A lone tryptophan, set in a helix among glutamates and lysines, marks this site on a DUF2147 domain-containing protein from Hyphomicrobiales. Beside it run strands rich in glycine and hydrophobic residues.

Target sequence: MKRALLTAAIVLTASAAYAETQEECEAKWLAAEKAGIVFGVGMVGSTPTAAVDEETFLNADFATKTGFAVTLDCAVAGPGKHLGEIEFISNRTHKRLARWTPFKGLVVD

Starting design, an 86-residue minibinder: QKTLSEEMREFLEVLDEAIEVIKNHPEKREYTMELLIDLLPKGPKEISFIPPPDDDDDDDEDEFLSLLRKIHLKMFRIMMRLKAQQ

Co-folded model of the target and the binder:
């Protein structure tokens, strides 16, 4: 247990120093699809939209919900760029669950 | 940073890999070809309905579905790159 604080500090520092590559973000998104947590991404009108499992998404904590948006943004737009907006919908009901922008972050409905 | 030409080449490489899986498993050809044919015309403009994971899937079916998910995401990346250049 004595090394837990030092280990946490090293992990936080390393995370701050290393941005994920687009390929790493892609792999995480595809893993979420394979796990059945997300179903895919597409355009609804002019808006990038991801279909997710409603219960999994709503029960996840805010950081995890935000992680889905950041991962997709990274996987699609790549380093130094952002999608303008991402909407999350339930794969079952098609109701909007959340909206993300790079400047406002995630807003859960 | 990849160029758009590199993105297109990688997309085609994954597509060729998926076709090779179809060729190598003729007993599943009707199913696998139908999934691929349904995916390509829709492209990145609609949310894909690739079959969800199933514990009963064999390794070759798992490989093919993983390739389909990758194809779909790469199509979406290419579309978003093109839209960003407008």
């Amino acid at each position: 247990m004595k090394r837990a604080l030092l280990t946490a500090a090293i992990v936080l520092t390393a995370s701050a120093a290393y941005a994920e590559t687009q390929e790493e973000c892609e792999a995480k998104w595809l893993a979420a699809e394979k796990a059945g947590i997300v179903f895919g991404v597409g355009m609804v009108g002019s808006t990038p939209t991801a279909a997710v499992d409603e219960e999994t998404f709503l029960n996840a904590d805010f950081a995890t919900k935000t992680g889905f948006a950041v991962t997709l943004d990274c996987a699609v737009a790549g380093p130094g760029k952002h999608l303008g907006e991402i909407e999350f919908i339930s794969n079952r009901t098609h109701k909007r669950l959340a909206r993300w922008t790079p400047f406002k972050g995630l807003v859960v409905d | 940073q990849k160029t758009l030409s590199e993105e297109m080449r990688e997309f085609l490489e994954v597509l060729d890999e998926a076709i090779e899986v179809i060729k190598n498993h003729p007993e599943k050809r009707e199913y696998t070809m139908e999934l691929l044919i349904d995916l390509l015309p829709k492209g990145p403009k609609e949310i894909s309905f690739i079959p969800p994971p199933d514990d009963d899937d064999d390794d070759d079916e798992d490989e093919f579905l993983s390739l389909l998910r990758k194809i779909h995401l790469k199509m979406f990346r290419i579309m978003m790159r093109l839209k960003a250049q407008q």

The binder lays its third helix across the target's W29 helix and V41 strand, and a long loop also reaches the strands. Every structure and binding outcome here comes from computation, with nothing measured. Each round mutates the template, meaning the best design so far, and is judged against it. Mutations always belong to the binder.

## Round 1

In the binder, E7 grazes target Q22, K70 rests on target L30, F76 nestles among target V41, G42, M43, P48 and V76, and R77 bonds to target Q22, E26 and A75. How does E7D+K70R+F76W+R77L compare with the template in predicted affinity?

It falls far short, with no reliable placement on the target. Tryptophan may crowd the hollow, and leucine cannot make arginine's polar bonds, though neither effect is isolated.

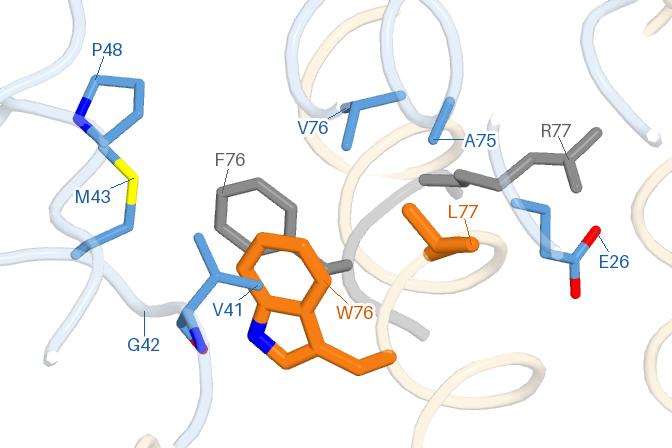
F76W and R77L overlaid on the template's pose near target E26, V41, M43 and V76, with old side chains gray, new ones orange and target residues blue. Only one of the repeated predictions is pictured each time, with dashes for its possible hydrogen bonds; the description keeps to bonds found in a majority of the models.

## Round 2

Binder Q1 skims target P79, while the loop's P53 lies against target K34 and G36. After Q1S+P53A, is the binder predicted to bind more or less avidly?

More avidly, it seems, and this becomes the template. A53 stays against target K34 and adds a backbone hydrogen bond to it, binder P52 reaches target G36, and binder R69 meets target K34. Replacing proline frees a backbone NH and loosens the loop, a plausible cause, although S1, brushing target K81, arrives with it.

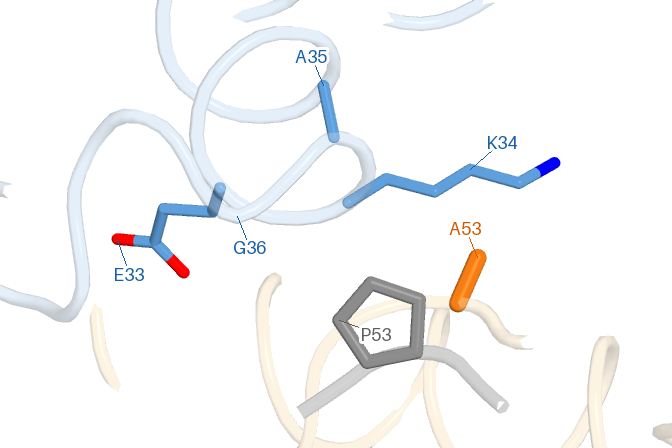
P53A beside target E33, K34, A35 and G36.

## Round 3

On the third helix, K74 forms a salt bridge with target E26, and F76 fills the hollow by target V41 and M43. Is K74Q+F76H likely to hurt the interaction?

Yes, severely, by prediction: no convincing complex forms. Glutamine gives up the charge pair, and histidine puts a smaller, polar ring in greasy surroundings. Either could be responsible.

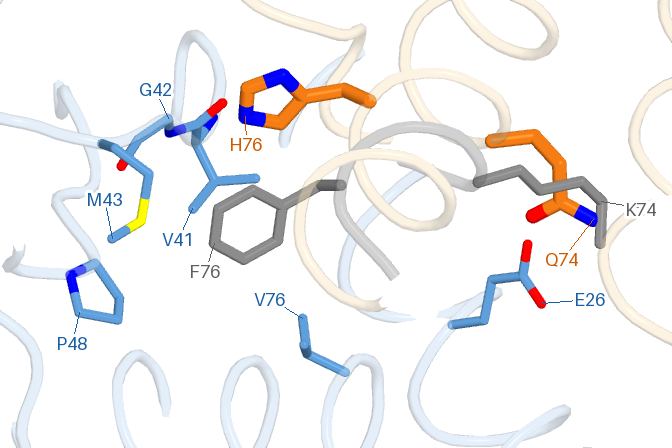
F76H and K74Q overlaid on the template's pose, with target E26, V41, M43 and V76.

## Round 4

Binder A53 bonds through its backbone to target K34, and binder K70 leans on target L30. Would you agree that A53D+K70I should bind better than the template?

The prediction disagrees: it binds far worse, and its position is uncertain. Aspartate near lysine and isoleucine near leucine both look reasonable, so the contacts offer no clear explanation.

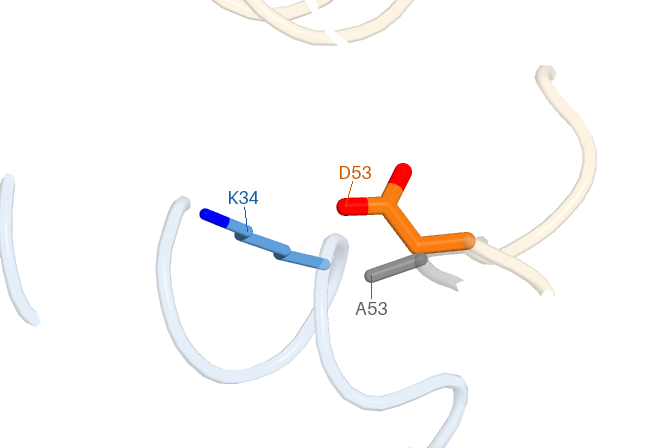
A53D next to target K34.

## Round 5

The loop's E46 brushes the target's V41 strand. On the helix, H72 hydrogen-bonds to the backbone of target V41, and R77 engages target Q22, E26 and V76. Where does E46Q+H72Y+R77Y stand against the template in predicted affinity?

Far below it, without a dependable docked arrangement. Tyrosine may be too long to keep the bond from position 72, and at 77 it offers target E26 no positive charge.

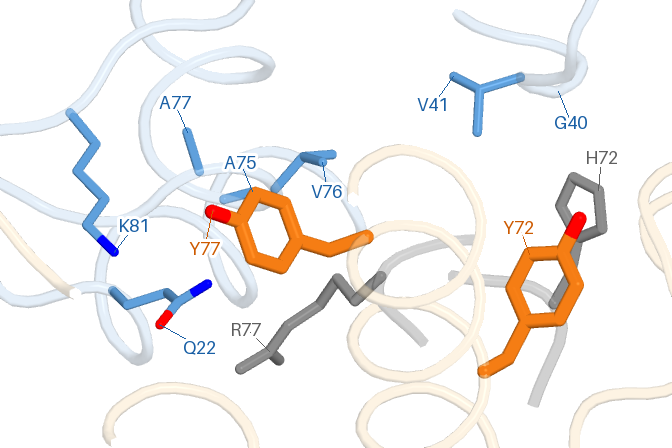
R77Y and H72Y with target Q22, G40, V41, A75 and V76.

## Round 6

Binder P44 shares a backbone hydrogen bond with target M43, I50 grazes target F39, R69 lies along target E33 and K34, and F76 occupies its hollow. Does P44R+I50S+R69F+F76M make predicted binding more or less avid?

Much less avid, it seems, and no pose is trustworthy. Methionine lacks phenylalanine's flat face, while losing proline may unsettle the loop, but the causes cannot be separated.

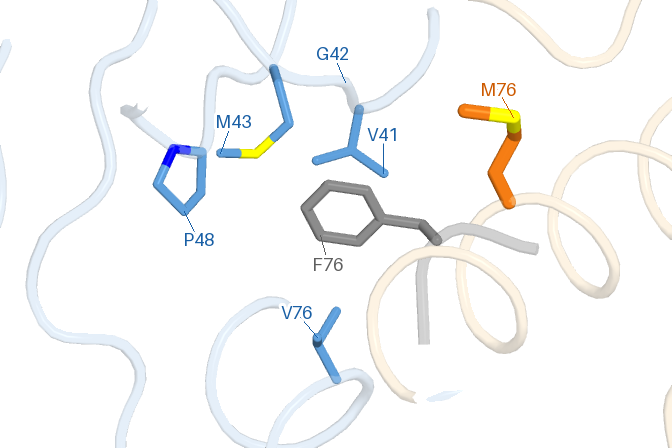
F76M overlaid on the template's pose among target V41, G42, M43, P48 and V76.

## Round 7

Binder A53 adjoins target K34, while F76 and R77 both touch target V76, with R77 also pairing with target E26. Would you expect A53R+F76K+R77N to harm the interaction?

Yes, it likely does great harm, as the binder finds no settled position. Lysine at 76 would bury a charge, asparagine loses the salt bridge, and arginine may repel target K34.

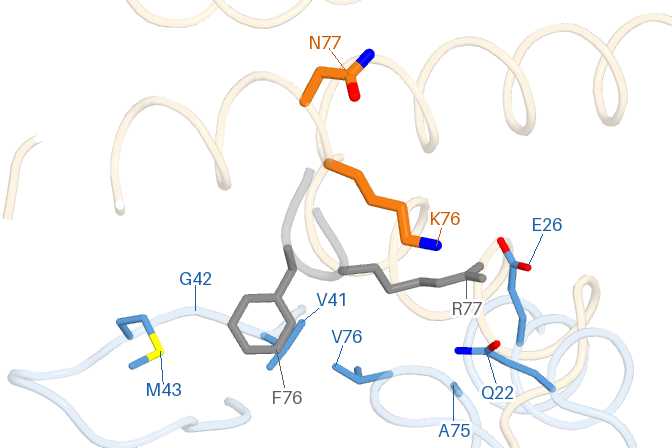
F76K and R77N overlaid on the template's pose, with target Q22, E26, M43 and V76.

## Round 8

In the binder's loop, E46 skims target M43, I47 covers target G40 to G42, T49 and A51, and A53 meets target K34. The helix's L73 sits on target E26, W29 and L30. E46R+I47T+A53G+L73Y should be the better binder: agree or disagree?

Disagree; it is predicted to be far worse, with no credible pose. Threonine offers the strands less hydrophobic surface, glycine slackens the loop, and tyrosine may not fit against target W29.

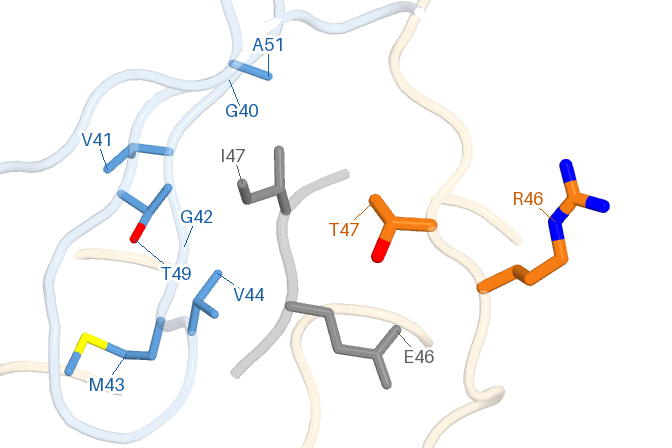
I47T and E46R overlaid on the template's pose near target G40 to V44, T49 and A51.

## Round 9

Binder F49 contacts target F39, A51 and N91, K70 touches target L30, F76 sits by target V41, and K83 just reaches target M43. How does the computed affinity of F49W+K70V+F76L+K83L compare?

It trails the template by a wide margin, and the complex is unresolved. All the new residues are hydrophobic, so greasiness alone seems insufficient. Leucine may underfill the hollow, or tryptophan may overfill its own spot.

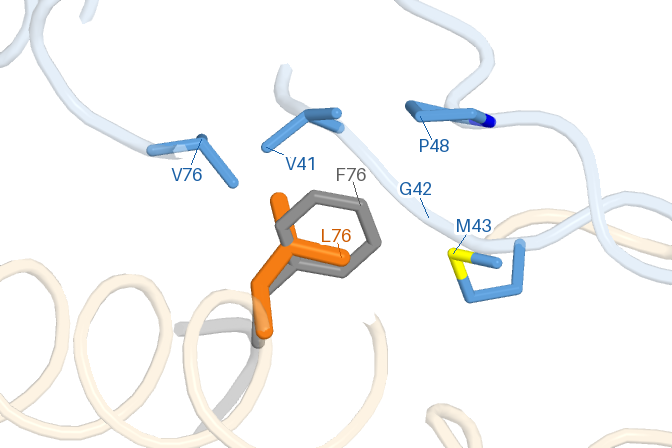
F76L among target V41, G42, M43, P48 and V76.

## Round 10

In the loop, K45 grazes target M43 and P52 touches target G36. On the helix, R77 engages target Q22, E26 and V76, and M80 rests on target V76 and L83. With K45N+P52Q+R77K+M80V, does modelled binding become more or less avid?

Far more avid, it seems, making this the template. K77 loses target Q22 but keeps the salt bridge to target E26, and both it and the smaller V80 touch target V76. N45 hydrogen-bonds to the backbone of target G45, Q52 meets target F39, and binder I50 pairs backbones with that same residue. Binder I47 shifts toward target V44, and A53 loses its backbone bond. A better-seated loop may explain the gain, but no single mutation can claim it.

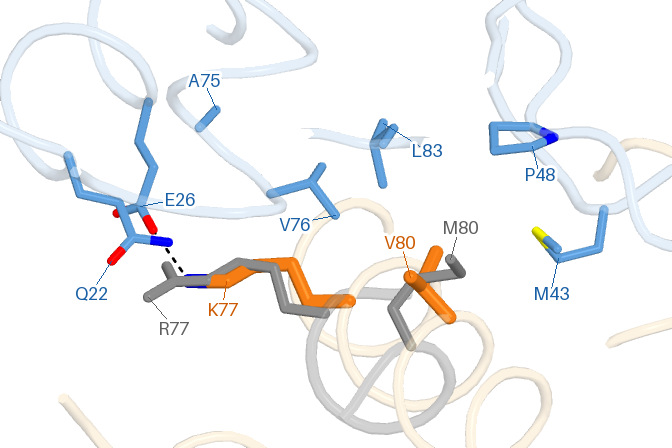
R77K and M80V with target Q22, E26, V76 and L83.

## Round 11

Binder E46 and S48 lightly touch the target's V41 strand, L73 lies against target W29 and L30, and V80 meets target V76. Is E46D+S48G+L73M+V80D likely to weaken the interaction?

Yes, greatly, according to a model that cannot place it reliably. Aspartate at 80 brings charge to a hydrophobic contact, a likely cost, and the flexible glycine and methionine may add to it.

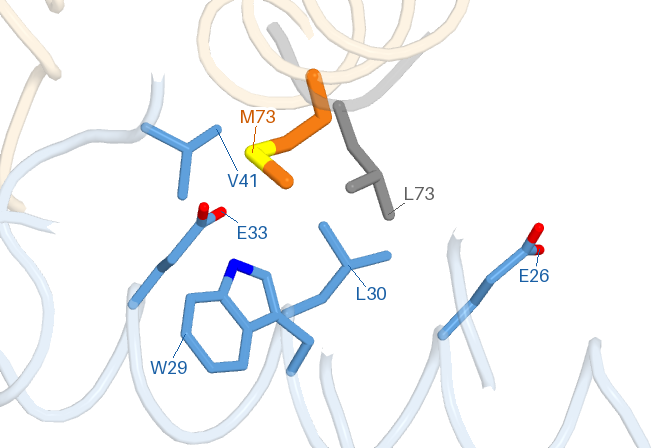
L73M overlaid on the template's pose beside target E26, W29, L30, E33 and V41.

## Round 12

Binder I37, in the second helix, and D62, in the third, make no lasting target contact, while E46 brushes target G42 and M43. Do you agree that I37G+E46T+D62F should outperform the template?

The prediction says no; it binds far worse. F62 reaches target K34 and binder K74 pairs with target E26, but the loop loses its hydrogen bonds to target G45 and F39. T46 remains peripheral. G37 stays off the target, yet a helical glycine could destabilize the fold that supports the loop.

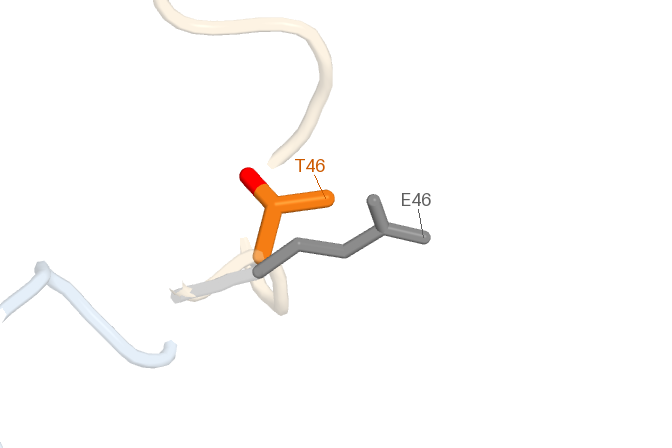
E46T, with no target residue near enough to draw.

## Round 13

Binder D57 in the loop and S66 on the third helix have no steady target partner. H72 lies against target G40 and V41, bonding to the latter's backbone. How does D57A+S66D+H72N measure up in predicted affinity?

It outperforms the template and replaces it. D66 forms a salt bridge with target K34, N72 keeps the backbone bond with less bulk, and A57 stays clear. Binder I47 gains target G42 and A50, while I50 and Q52 no longer press against target F39. The charge pair and the compact asparagine are both plausible contributors.

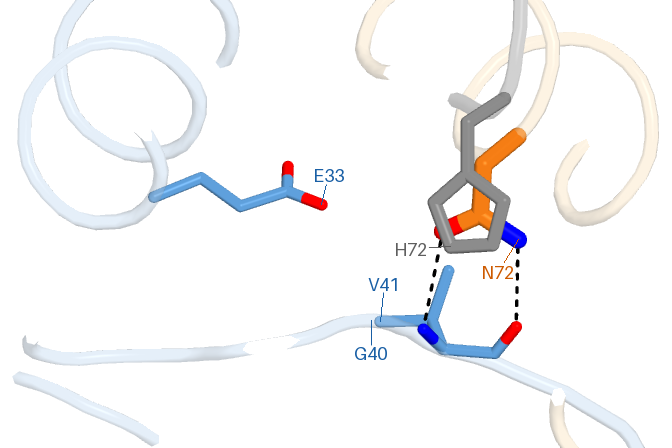
H72N beside target E33, G40 and V41.

## Round 14

Binder S5, in the first helix, is off the interface, and E46 and S48 only skim the target's strand from F39 to M43. After S5E+E46T+S48V, is predicted binding more or less avid?

Apparently neither, so the template stays. The new side chains remain marginal, and an added contact between binder N45 and target V44 brings no evident benefit.

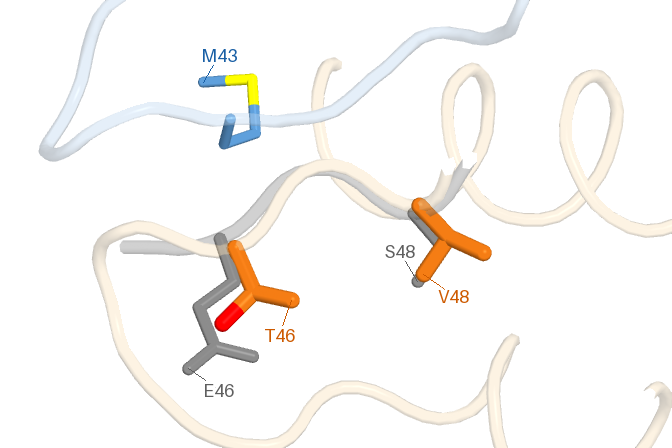
S48V and E46T near target M43.

## Round 15

The loop's K42 has no stable target contact, and E46 grazes target G42 and M43. Would K42A+E46T be expected to hurt the interaction?

No, it probably stays the same, and the template is kept. The contacts are unchanged. E46T now looks tolerated, which points to I37G or D62F as the trouble in round 12.

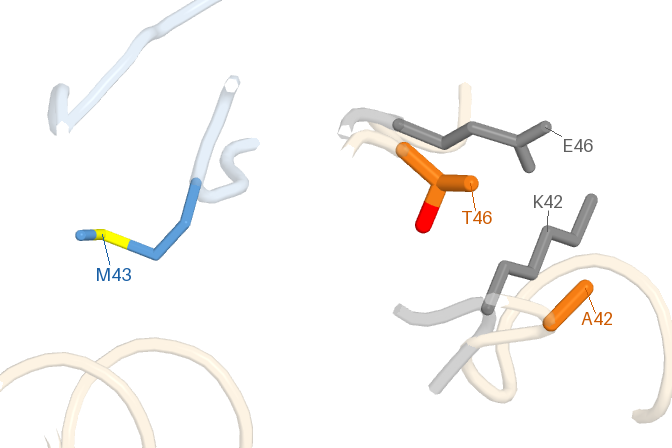
E46T and K42A near target M43.

## Round 16

Binder E27 and K28, in a loop, and Y31, in the second helix, make no sustained target contact. E27Q+K28F+Y31Q should bind better than the template: agree or disagree?

Disagree; it is predicted to bind worse and is set aside. The replacements also stay off the target, so contacts do not explain the drop. An effect on the binder's fold is possible.

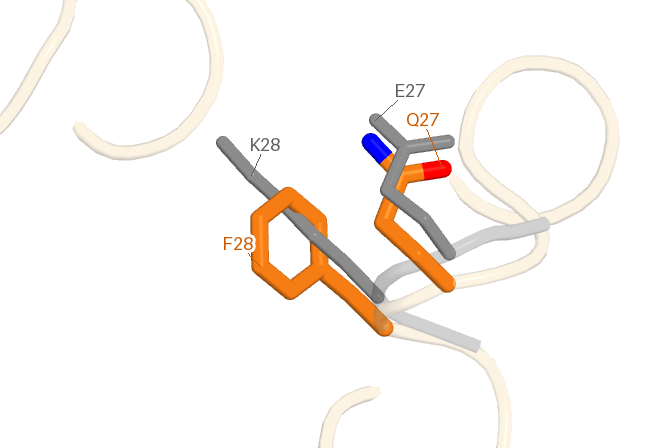
E27Q and K28F, with no target residue near enough to draw.

## What the target wants

The best design comes from round 13 and carries Q1S+K45N+P52Q+P53A+D57A+S66D+H72N+R77K+M80V. Its modelled interface is confident, and it is predicted to bind far better than the start.

Final design: SKTLSEEMREFLEVLDEAIEVIKNHPEKREYTMELLIDLLPKGPNEISFIPQADDDADDDEDEFLDLLRKINLKMFKIMVRLKAQQ

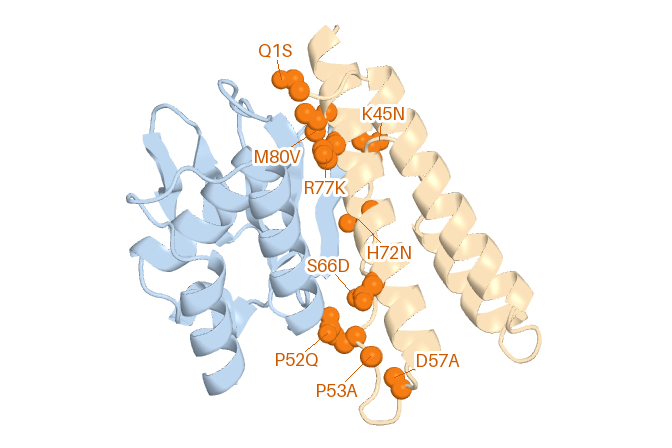
The whole final complex, with the target pale blue, the binder pale orange and side chains that differ from the start as orange spheres.

The predictions favor a hydrophobic helix face, with binder F76 in the hollow around target V41, M43 and V76, L73 against target W29 and L30, and nonpolar residues at 79 and 80. Every variant replacing F76 or L73 fares far worse, though always with other mutations present. Around this core, the favored designs place a positive residue at 77 for target E26, an aspartate at 66 for target K34, and a compact hydrogen-bonding side chain at 72 for the backbone of target V41.

In the binder's loop, the predictions favor hydrophobic I47 and F49 on the target's strands, with P44, N45, I50 and Q52 hydrogen-bonding to exposed target backbone. Positions 5, 42, 46 and 48 appear to have some latitude. They weigh against charge at 76 or 80, tyrosine at 72 or 73, and losing the positive charge at 77. Even positions away from the target call for care, since changes there can lower predicted binding.